User: The target is the HTH-type transcriptional regulator EthR from Nocardiaceae: MESAVRDGVDAGRSDKGELRRESILRALENLLETTTLHELNVRDISKAAGVTRSAFYFYFDNKAAAVSELSKAVDEEVAAASAIYSGGTDDPARQVGQMIGAVRDTWMRHPHLFRAMRDARSSDPGVDDLWNRGLEGFVEPVAAVIDSERESGRAPVGADSRMLALVLLESIARMGDRYWIGDQKAADVAAATQALCAVWMGSIYGRV

The starting nanobody is: EVQLVESGGGLVQAGGSLRLSCVASGINIKNDIMAWYRQPPGNERDWVATINRKIKLYADSVKGRFTVSRDNAKNTLYLQMNSLEPEDTATYYCWDAFHQIWGQGTLVTVSS

The predicted pose of the binder on its target:
């Protein structure tokens, strides 16, 4: 059980620990601009942060766990983008396009971090589990829109809405990892975006 | 009683500014994903801006002109609208993603 809530009067003690942890995360973020996660070791990160390797391991089990902590603000950005479709609309094609475009733009604003997050997931089952649970947090809002669209008659009855929502959300993340991490051609970035829009519209609303 | 109530709409000349407010009651909007949508007369509702904690996202049509913000102490969501254009004429709605509720809307009319 985590007692995450901090009392204001005890800020001095937690400030020292927080400053060390933040120093590690800032050093990691800077190193990731020029070096892949696979190439970094804890010694490099610790040296850049001005801490010992023992201090690193006090805060993080490994470098992948540190990347997962670093990514929390970007995760909030992805959450905000993903929620665009959850508001519903009379023009679902436009709203799906806005949502997918916002997610793509988030990926492309942080290409080094998203590459590191992909690498961290592949090397640490705990990080992969956290990622999967994070995606699952968007399933219910998307499923609720699909259900509402089915009830209104704008979308046909089809696959289970929760599983469809999960498949669709996974497709964005997978295509982001392949095409939106900053070293693909603009035409390929655009093609992936358009294909995702087509899959969302086709799978939710059916074909004409 | 759970509701979102928008205010601050009205008539404004092109190039002007307005600040919309969305006061929540019966719920706490702290840390909720909140958004502004707008419905131009005779058209579909369209996304304007979203806020999640410190993260703010904007539709391309309003980037650089509109700012979404939240005051947790007042349980209020804001939309600051600058450099208004006639195309911004719409009824503006606030929305809470977690509670899945909408406000009643506030009309903004931008004249030439």
């Amino acid at each position: 059980m985590e007692s995450a809530v901090r009392d204001g009067v005890d800020a001095g003690r937690s400030d020292k620990g927080e400053l060390r942890r933040e120093s590690i995360l800032r050093a990691l973020e800077n190193l990731l601009e020029t070096t892949t996660l696979h190439e970094l070791n804890v010694r490099d990160i610790s040296k850049a942060a001005g801490v010992t390797r023992s201090a690193f391991y006090f805060y993080f089990d490994n470098k992948a766990a540190a990347v997962s902590e670093l990514s929390k603000a970007v995760d909030e950005e992805v959450a905000a983008a993903s929620a665009i479709y959850s508001g519903g609309t009379d023009d679902p094609a436009r709203q799906v396009g806005q949502m997918i475009g916002a997610v793509r733009d988030t990926w492309m604003r942080h290409p080094h971090l998203f590459r590191a997050m992909r690498d961290a997931r592949s090397s640490d089952p705990g990080v992969d589990d956290l990622w999967n649970r994070g995606l699952e947090g968007f399933v219910e809002p998307v499923a609720a829109v699909i259900d509402s669209e089915r009830e209104s008659g704008r979308a046909p009855v089809g696959a289970d809405s929760r599983m469809l929502a999960l498949v669709l959300l996974e497709s964005i993340a997978r295509m982001g990892d392949r095409y939106w991490i900053g070293d693909q051609k603009a035409a390929d970035v655009a093609a992936a975006t358009q294909a995702l829009c087509a899959v969302w519209m086709g799978s939710i609303y059916g074909r004409v | 009683e759970v509701q979102l109530v928008e205010s601050g709409g009205g008539l404004v000349q092109a190039g002007g500014s307005l600040r919309l407010s969305c006061v929540a009651s019966g719920i706490n909007i702290k840390n909720d994903i909140m958004a502004w949508y707008r419905q131009p007369p005779g058209n579909e509702r369209d996304w304007v801006a979203t806020i999640n904690r410190k993260i703010k996202l904007y539709a391309d049509s309003v980037k650089g002109r509109f700012t979404v913000s939240r005051d947790n102490a007042k349980n209020t969501l804001y939309l600051q609208m600058n450099s208004l254009e006639p195309e911004d004429t719409a009824t503006y709605y606030c929305w809470d993603a977690f509670h899945q509720i909408w406000g009643q809307g506030t009309l903004v009319t931008v004249s030439s």

Where do they meet?

Advisor: Numbering each chain sequentially, the binder's I33 in CDR1 and T50, N52, R53, I55 and L57 in CDR2 lie along a target helix, against acidic E76 and E77 and small A79, A80, A81 and A83. The binder's framework reaches target I84, the following loop, and helical R94 and Q98. All structures and binding outcomes here are computed, not measured.

User: Binder T50 rests on target A80, and binder I55 on E76 and E77. In what direction, if any, would T50->Q with I55->L move predicted binding?

Advisor: Sharply downward, so the start remains the running best. The variant has no reliable pose. Longer glutamine may crowd the helix, or leucine's branching may fit poorly, but the pair cannot separate these possibilities.

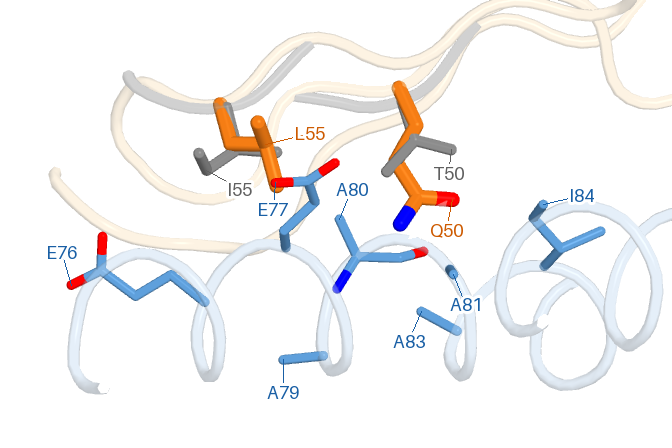
T50->Q and I55->L overlaid on the earlier pose near target E76, E77 and A80, with old side chains gray, new ones orange and target residues blue. Dashes in these pictures mark polar contacts in a single prediction; a bond that most other predictions lack is treated as absent in the text.

User: Binder L57 lies against target A80 and A81. Comment on whether L57->D with I55->P, at the E76 and E77 contact, favours or disfavours binding.

Advisor: It is predicted to disfavour binding strongly, and no dependable pose emerges. Aspartate brings charge to a nonpolar patch, while proline restricts the CDR2 backbone. Either could be responsible.

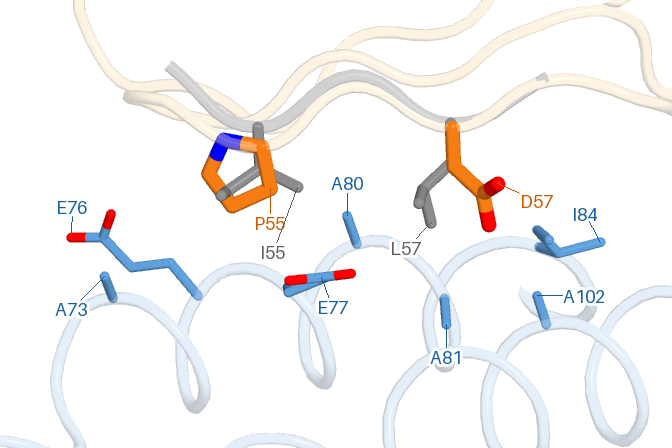
I55->P and L57->D overlaid on the earlier pose near target E76, E77, A80 and A81.

User: Binder R53 forms a salt bridge with target E76, and Q100 in CDR3 grazes target S86 and A144. Is it true that R53->Y with Q100->L would leave binding unaffected?

Advisor: No, predicted binding drops steeply, and the binder's placement becomes uncertain. Tyrosine cannot replace the positive charge facing E76, a plausible cause, though leucine may contribute.

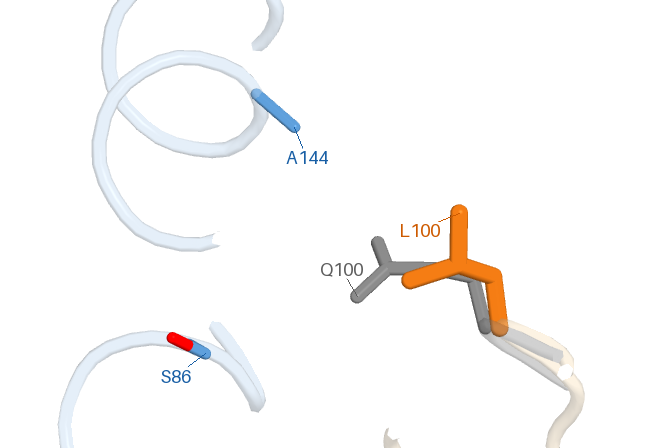
Q100->L overlaid on the earlier pose near target S86 and A144.

User: In which direction does R53->K with I55->V push binding, given that the old residues touch target E76 and, for I55, E77?

Advisor: Upward in the prediction, and this becomes the running best. K53 keeps the salt bridge to E76, and V55 still lies against both glutamates. The smaller side chains preserve the chemistry and may fit more easily, but the unchanged contacts do not explain the gain.

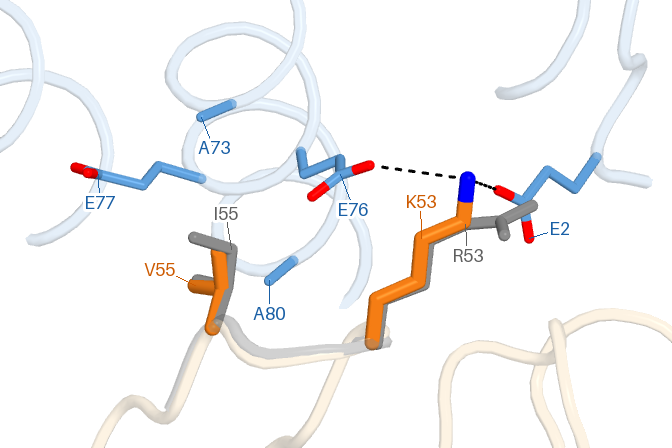
R53->K and I55->V beside target E76 and E77.

User: Binder K56 in CDR2 has no lasting target contact, and Q100 only brushes target S86, P141 and A144. Is the variant with K56->E and Q100->K an upgrade or a downgrade?

Advisor: A predicted upgrade, and both changes carry forward. Neither new residue touches the target consistently, so any explanation is indirect, perhaps the redistribution of charge on the binder.

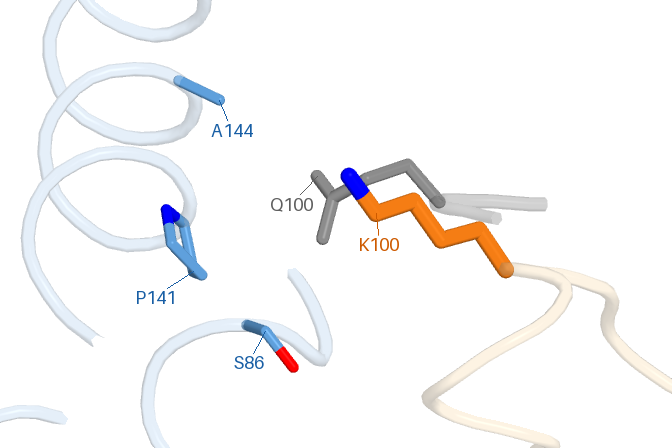
Q100->K with target S86, P141 and A144.

User: In what direction, if any, would L57->P alone move binding, replacing the leucine on target A80 and A81?

Advisor: Far downward, by prediction, with no trustworthy pose. Proline lacks leucine's reach and its backbone NH, so it probably loses the nonpolar contact, distorts the end of CDR2, or both.

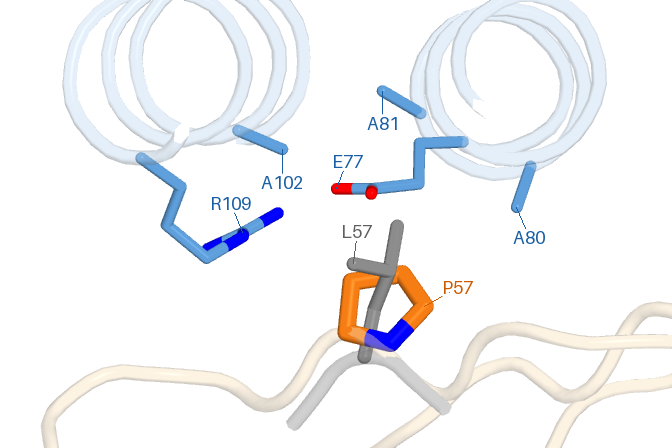
L57->P near target A80 and A81.

User: Binder N52 hydrogen-bonds to the backbone of target E76, and V55 sits against E76 and E77. Comment on whether N52->D with V55->S favours or disfavours binding.

Advisor: It heavily disfavours modelled binding, leaving the pose unresolved. Aspartate lacks asparagine's hydrogen-bond donor and brings negative charge toward the glutamates, while serine gives up nonpolar surface. Both could cost something.

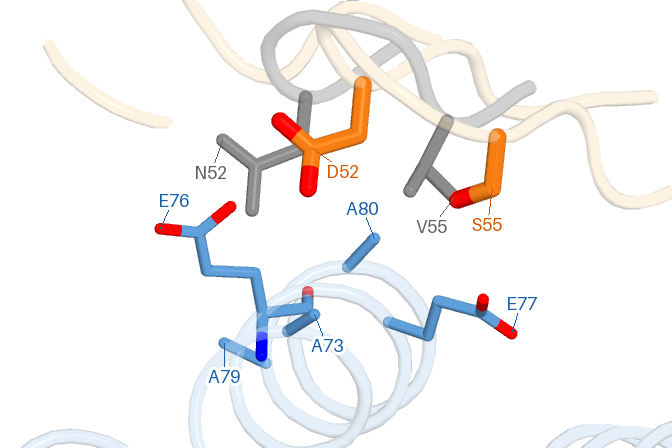
N52->D and V55->S near target E76 and E77.

User: Is it true that N52->M, replacing that same partner of the target's E76 backbone, would leave binding unaffected?

Advisor: No, computed binding falls a long way. M52 lies against target E76 and A79, but the hydrogen bond is gone. Contact from a flexible chain apparently does not make up for it.

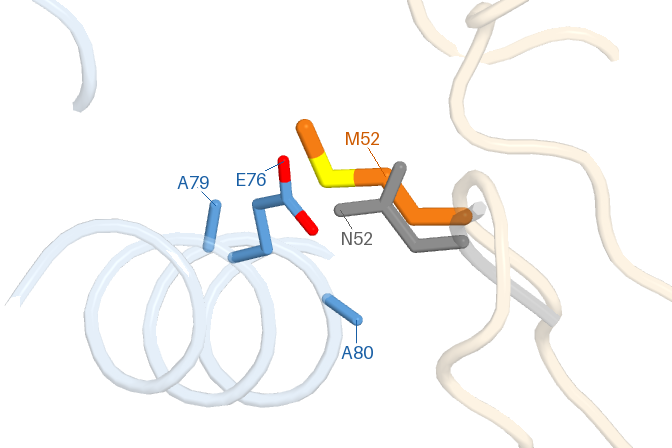
N52->M beside target E76, A79 and A80.

User: In which direction does N52->Y with L57->D push binding? The old residues meet target E76 and the A80 and A81 patch, respectively.

Advisor: Steeply downward in the prediction, without a credible pose. Both variants containing D57 fare badly, which casts suspicion on a charge against the alanines, but this pair says little about tyrosine itself.

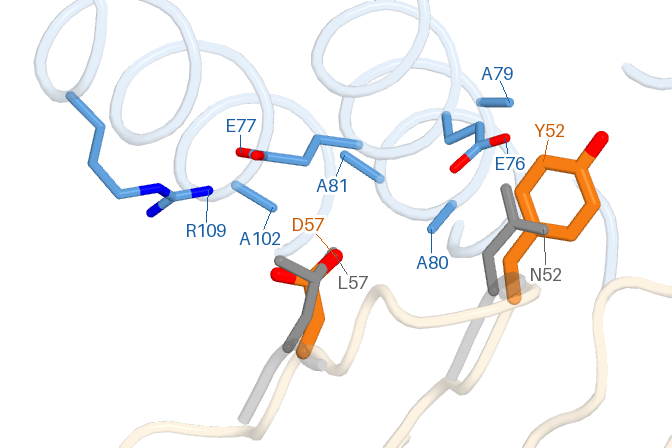
N52->Y and L57->D near target E76, A79, A80 and A81.

User: Binder I33 covers target A79, A80 and A83, and K53 pairs with target E76. Is the variant with I33->M and K53->R an upgrade or a downgrade?

Advisor: A large predicted downgrade, with no settled placement. Arginine makes the salt bridge in the starting design, so methionine is the likelier culprit, perhaps fitting the alanines less well than compact isoleucine. Neither change is isolated, though.

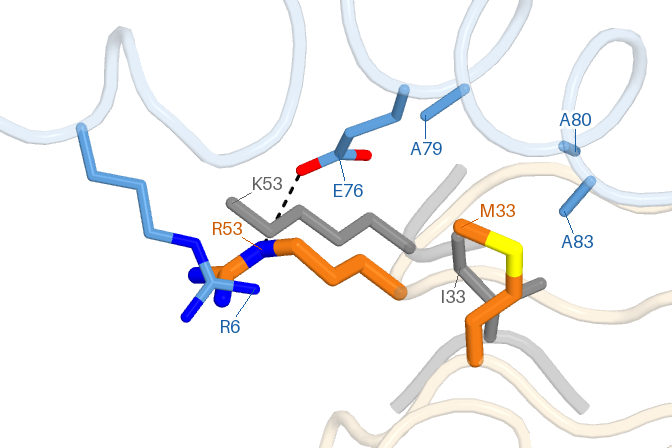
I33->M and K53->R near target E76, A79, A80 and A83.

User: In what direction, if any, would T50->Q on its own move binding, where threonine touches target A80?

Advisor: Strongly downward, as modelled, and the pose is again unreliable. There is probably too little room for a long polar side chain here. This change could by itself account for the earlier loss with I55->L, leaving that leucine's effect unknown.

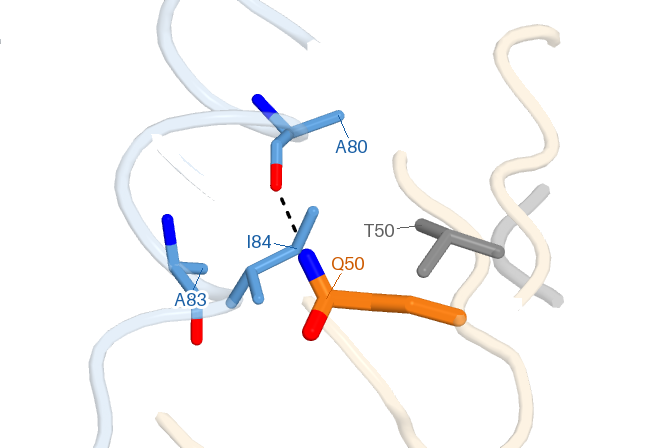
T50->Q near target A80, A83 and I84.

User: Comment on whether N52->Y alone, replacing the hydrogen-bond partner of target E76, favours or disfavours binding.

Advisor: It favours predicted binding and joins the running best. Y52 gives up the hydrogen bond and lies against target E76 and A79. Methionine reaches the same residues, so the difference may be shape, with a rigid, flat ring covering the helix better. The result also points to L57->D as the damaging half of the earlier pair.

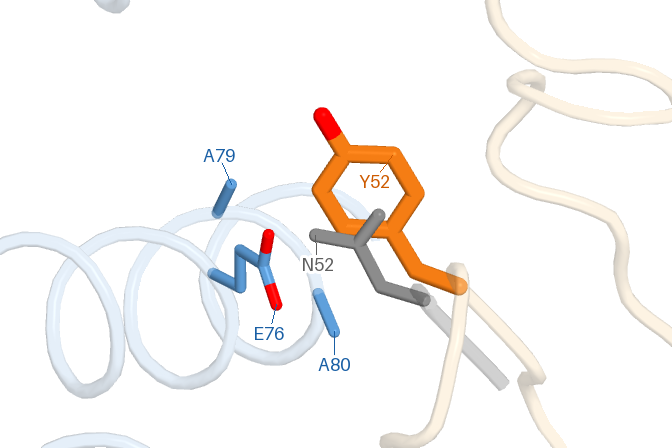
N52->Y beside target E76, A79 and A80.

User: With binder Y52 now on target E76 and A79, is it true that Y52->R would leave binding unaffected?

Advisor: No, binding is expected to drop greatly. R52 gains a salt bridge with E76 but loses A79. Binder K53 already pairs with that glutamate, so another positive charge may add too little to replace the ring.

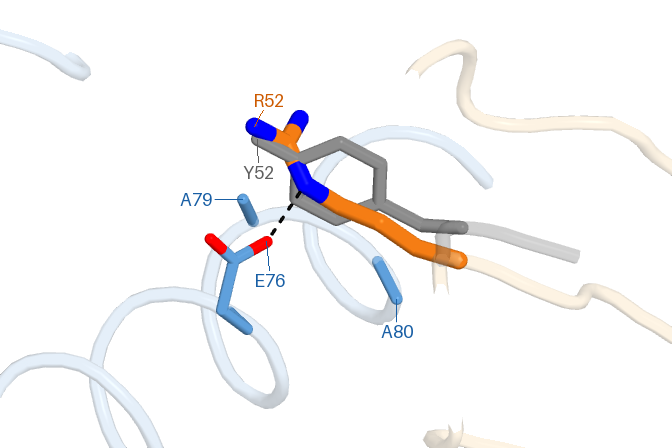
Y52->R beside target E76, A79 and A80.

User: Binder I33 sits on target A79 and A83. In which direction does I33->W push binding?

Advisor: Far downward, by prediction, and no convincing pose remains. Alanines let the binder approach the helix closely, and tryptophan is probably too bulky for that gap.

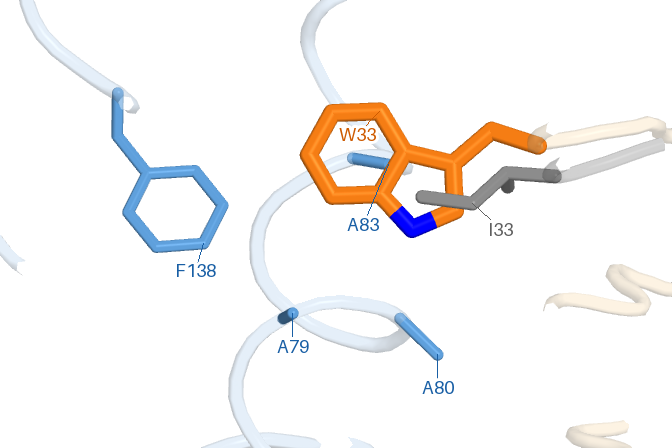
I33->W near target A79, A80 and A83.

User: Is Y52->F, again at the contact with target E76 and A79, an upgrade or a downgrade?

Advisor: Neither; it is a predicted sideways move, and the running best keeps tyrosine. F52 touches the same residues, suggesting that the ring does the work and the hydroxyl adds little.

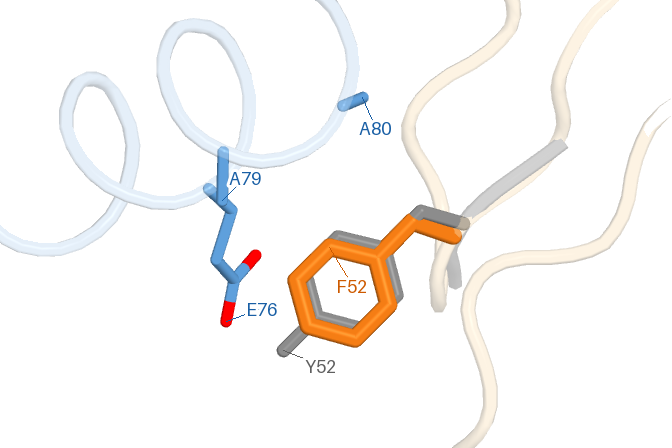
Y52->F beside target E76, A79 and A80.

User: In CDR3, binder A97 skims target S86, and F98 has no persistent target contact. In what direction, if any, would A97->N with F98->D move binding?

Advisor: Upward, as computed, and both enter the running best. N97 only grazes target A83, and D98 makes no regular contact. The more polar loop may settle differently, but the contacts offer no explanation, and neither change can be credited alone.

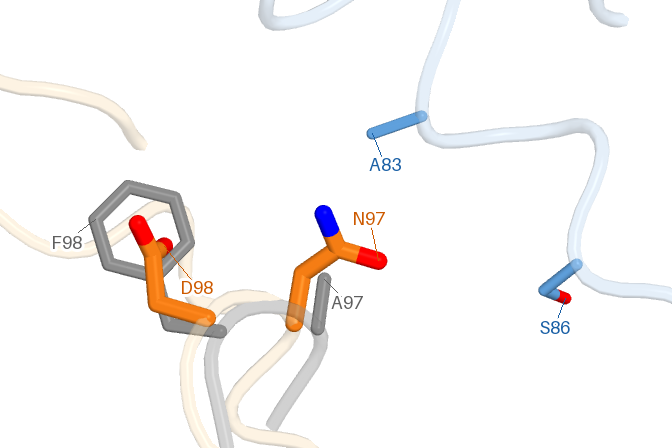
A97->N and F98->D with target A83 and S86.

User: Binder I33 spans target A79, A80 and A83, with T50 also on A80. Comment on whether I33->T with T50->S favours or disfavours binding.

Advisor: It is predicted to disfavour binding greatly. Of those alanines, T33 touches only A80, while S50 stays on A80 and adds a hydrogen bond to its backbone. The lost nonpolar coverage probably outweighs that bond.

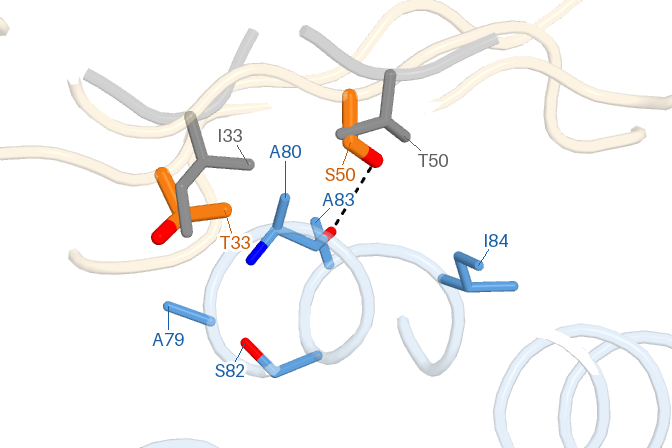
I33->T and T50->S beside target A79, A80 and A83.

User: Binder K54 in CDR2 has no stable target contact, while V55 meets target E76 and E77. Is it true that K54->Y with V55->N would leave binding unaffected?

Advisor: No, predicted binding drops, though less than in the other losses. Y54 makes no lasting contact, N55 still meets both glutamates, and binder Y52 additionally touches target A80. The contacts do not explain the decline; losing a positive charge near the glutamates or losing valine's nonpolar surface might.

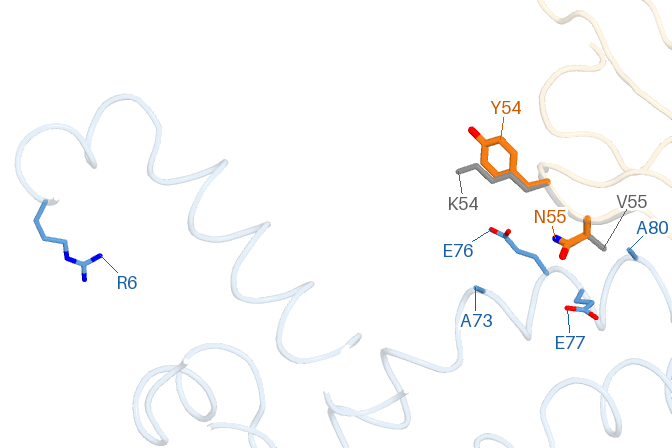
K54->Y and V55->N near target E76, E77 and A80.

User: Which design comes out best overall?

Advisor: The one carrying N52->Y, R53->K, I55->V, K56->E, A97->N, F98->D and Q100->K. It has a confidently modelled interface and is predicted to bind far better than the start.

Its sequence is: EVQLVESGGGLVQAGGSLRLSCVASGINIKNDIMAWYRQPPGNERDWVATIYKKVELYADSVKGRFTVSRDNAKNTLYLQMNSLEPEDTATYYCWDNDHKIWGQGTLVTVSS

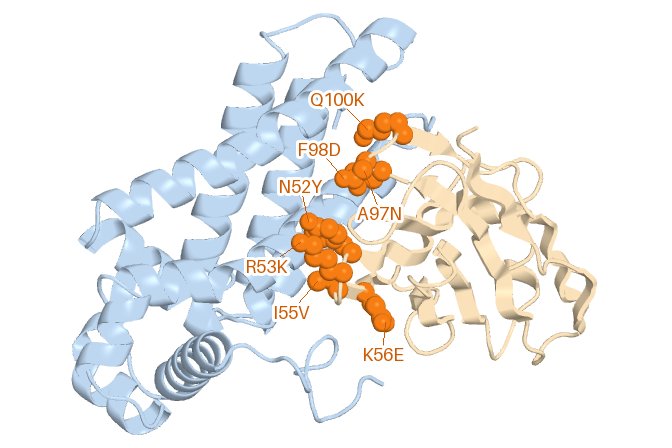
The final complex, with the target pale blue, the binder pale orange and side chains that differ from the start as orange spheres.

User: What does this target want from a binder?

Advisor: The predictions favour close nonpolar coverage of its alanine-rich helix: binder I33 on target A79, A80 and A83, small T50 on A80, and L57 on A80 and A81. At the acidic end, they favour an aromatic ring at binder position 52 across target E76 and A79, a positive residue at 53 paired with E76, and compact valine at 55. Binder E56, N97, D98 and K100 accompany predicted gains, but only in pairs and with little direct contact.

The framework supplies the rest, though no variant probes it. Binder W47 lies against target I84 and Q98, D46 forms a salt bridge with R94 and a hydrogen bond with Q98, and Y37 hydrogen-bonds to S86. Binder E44 bonds to the backbone of target D90 despite their like charges.

The predictions argue against tryptophan at binder position 33, glutamine at 50, methionine or arginine at 52, and proline or aspartate at 57. On weaker evidence from paired changes, they also discourage other replacements for I33, removing the charge at 53, and polar residues at 55. An added salt bridge or hydrogen bond does not appear to repay lost coverage of the alanines.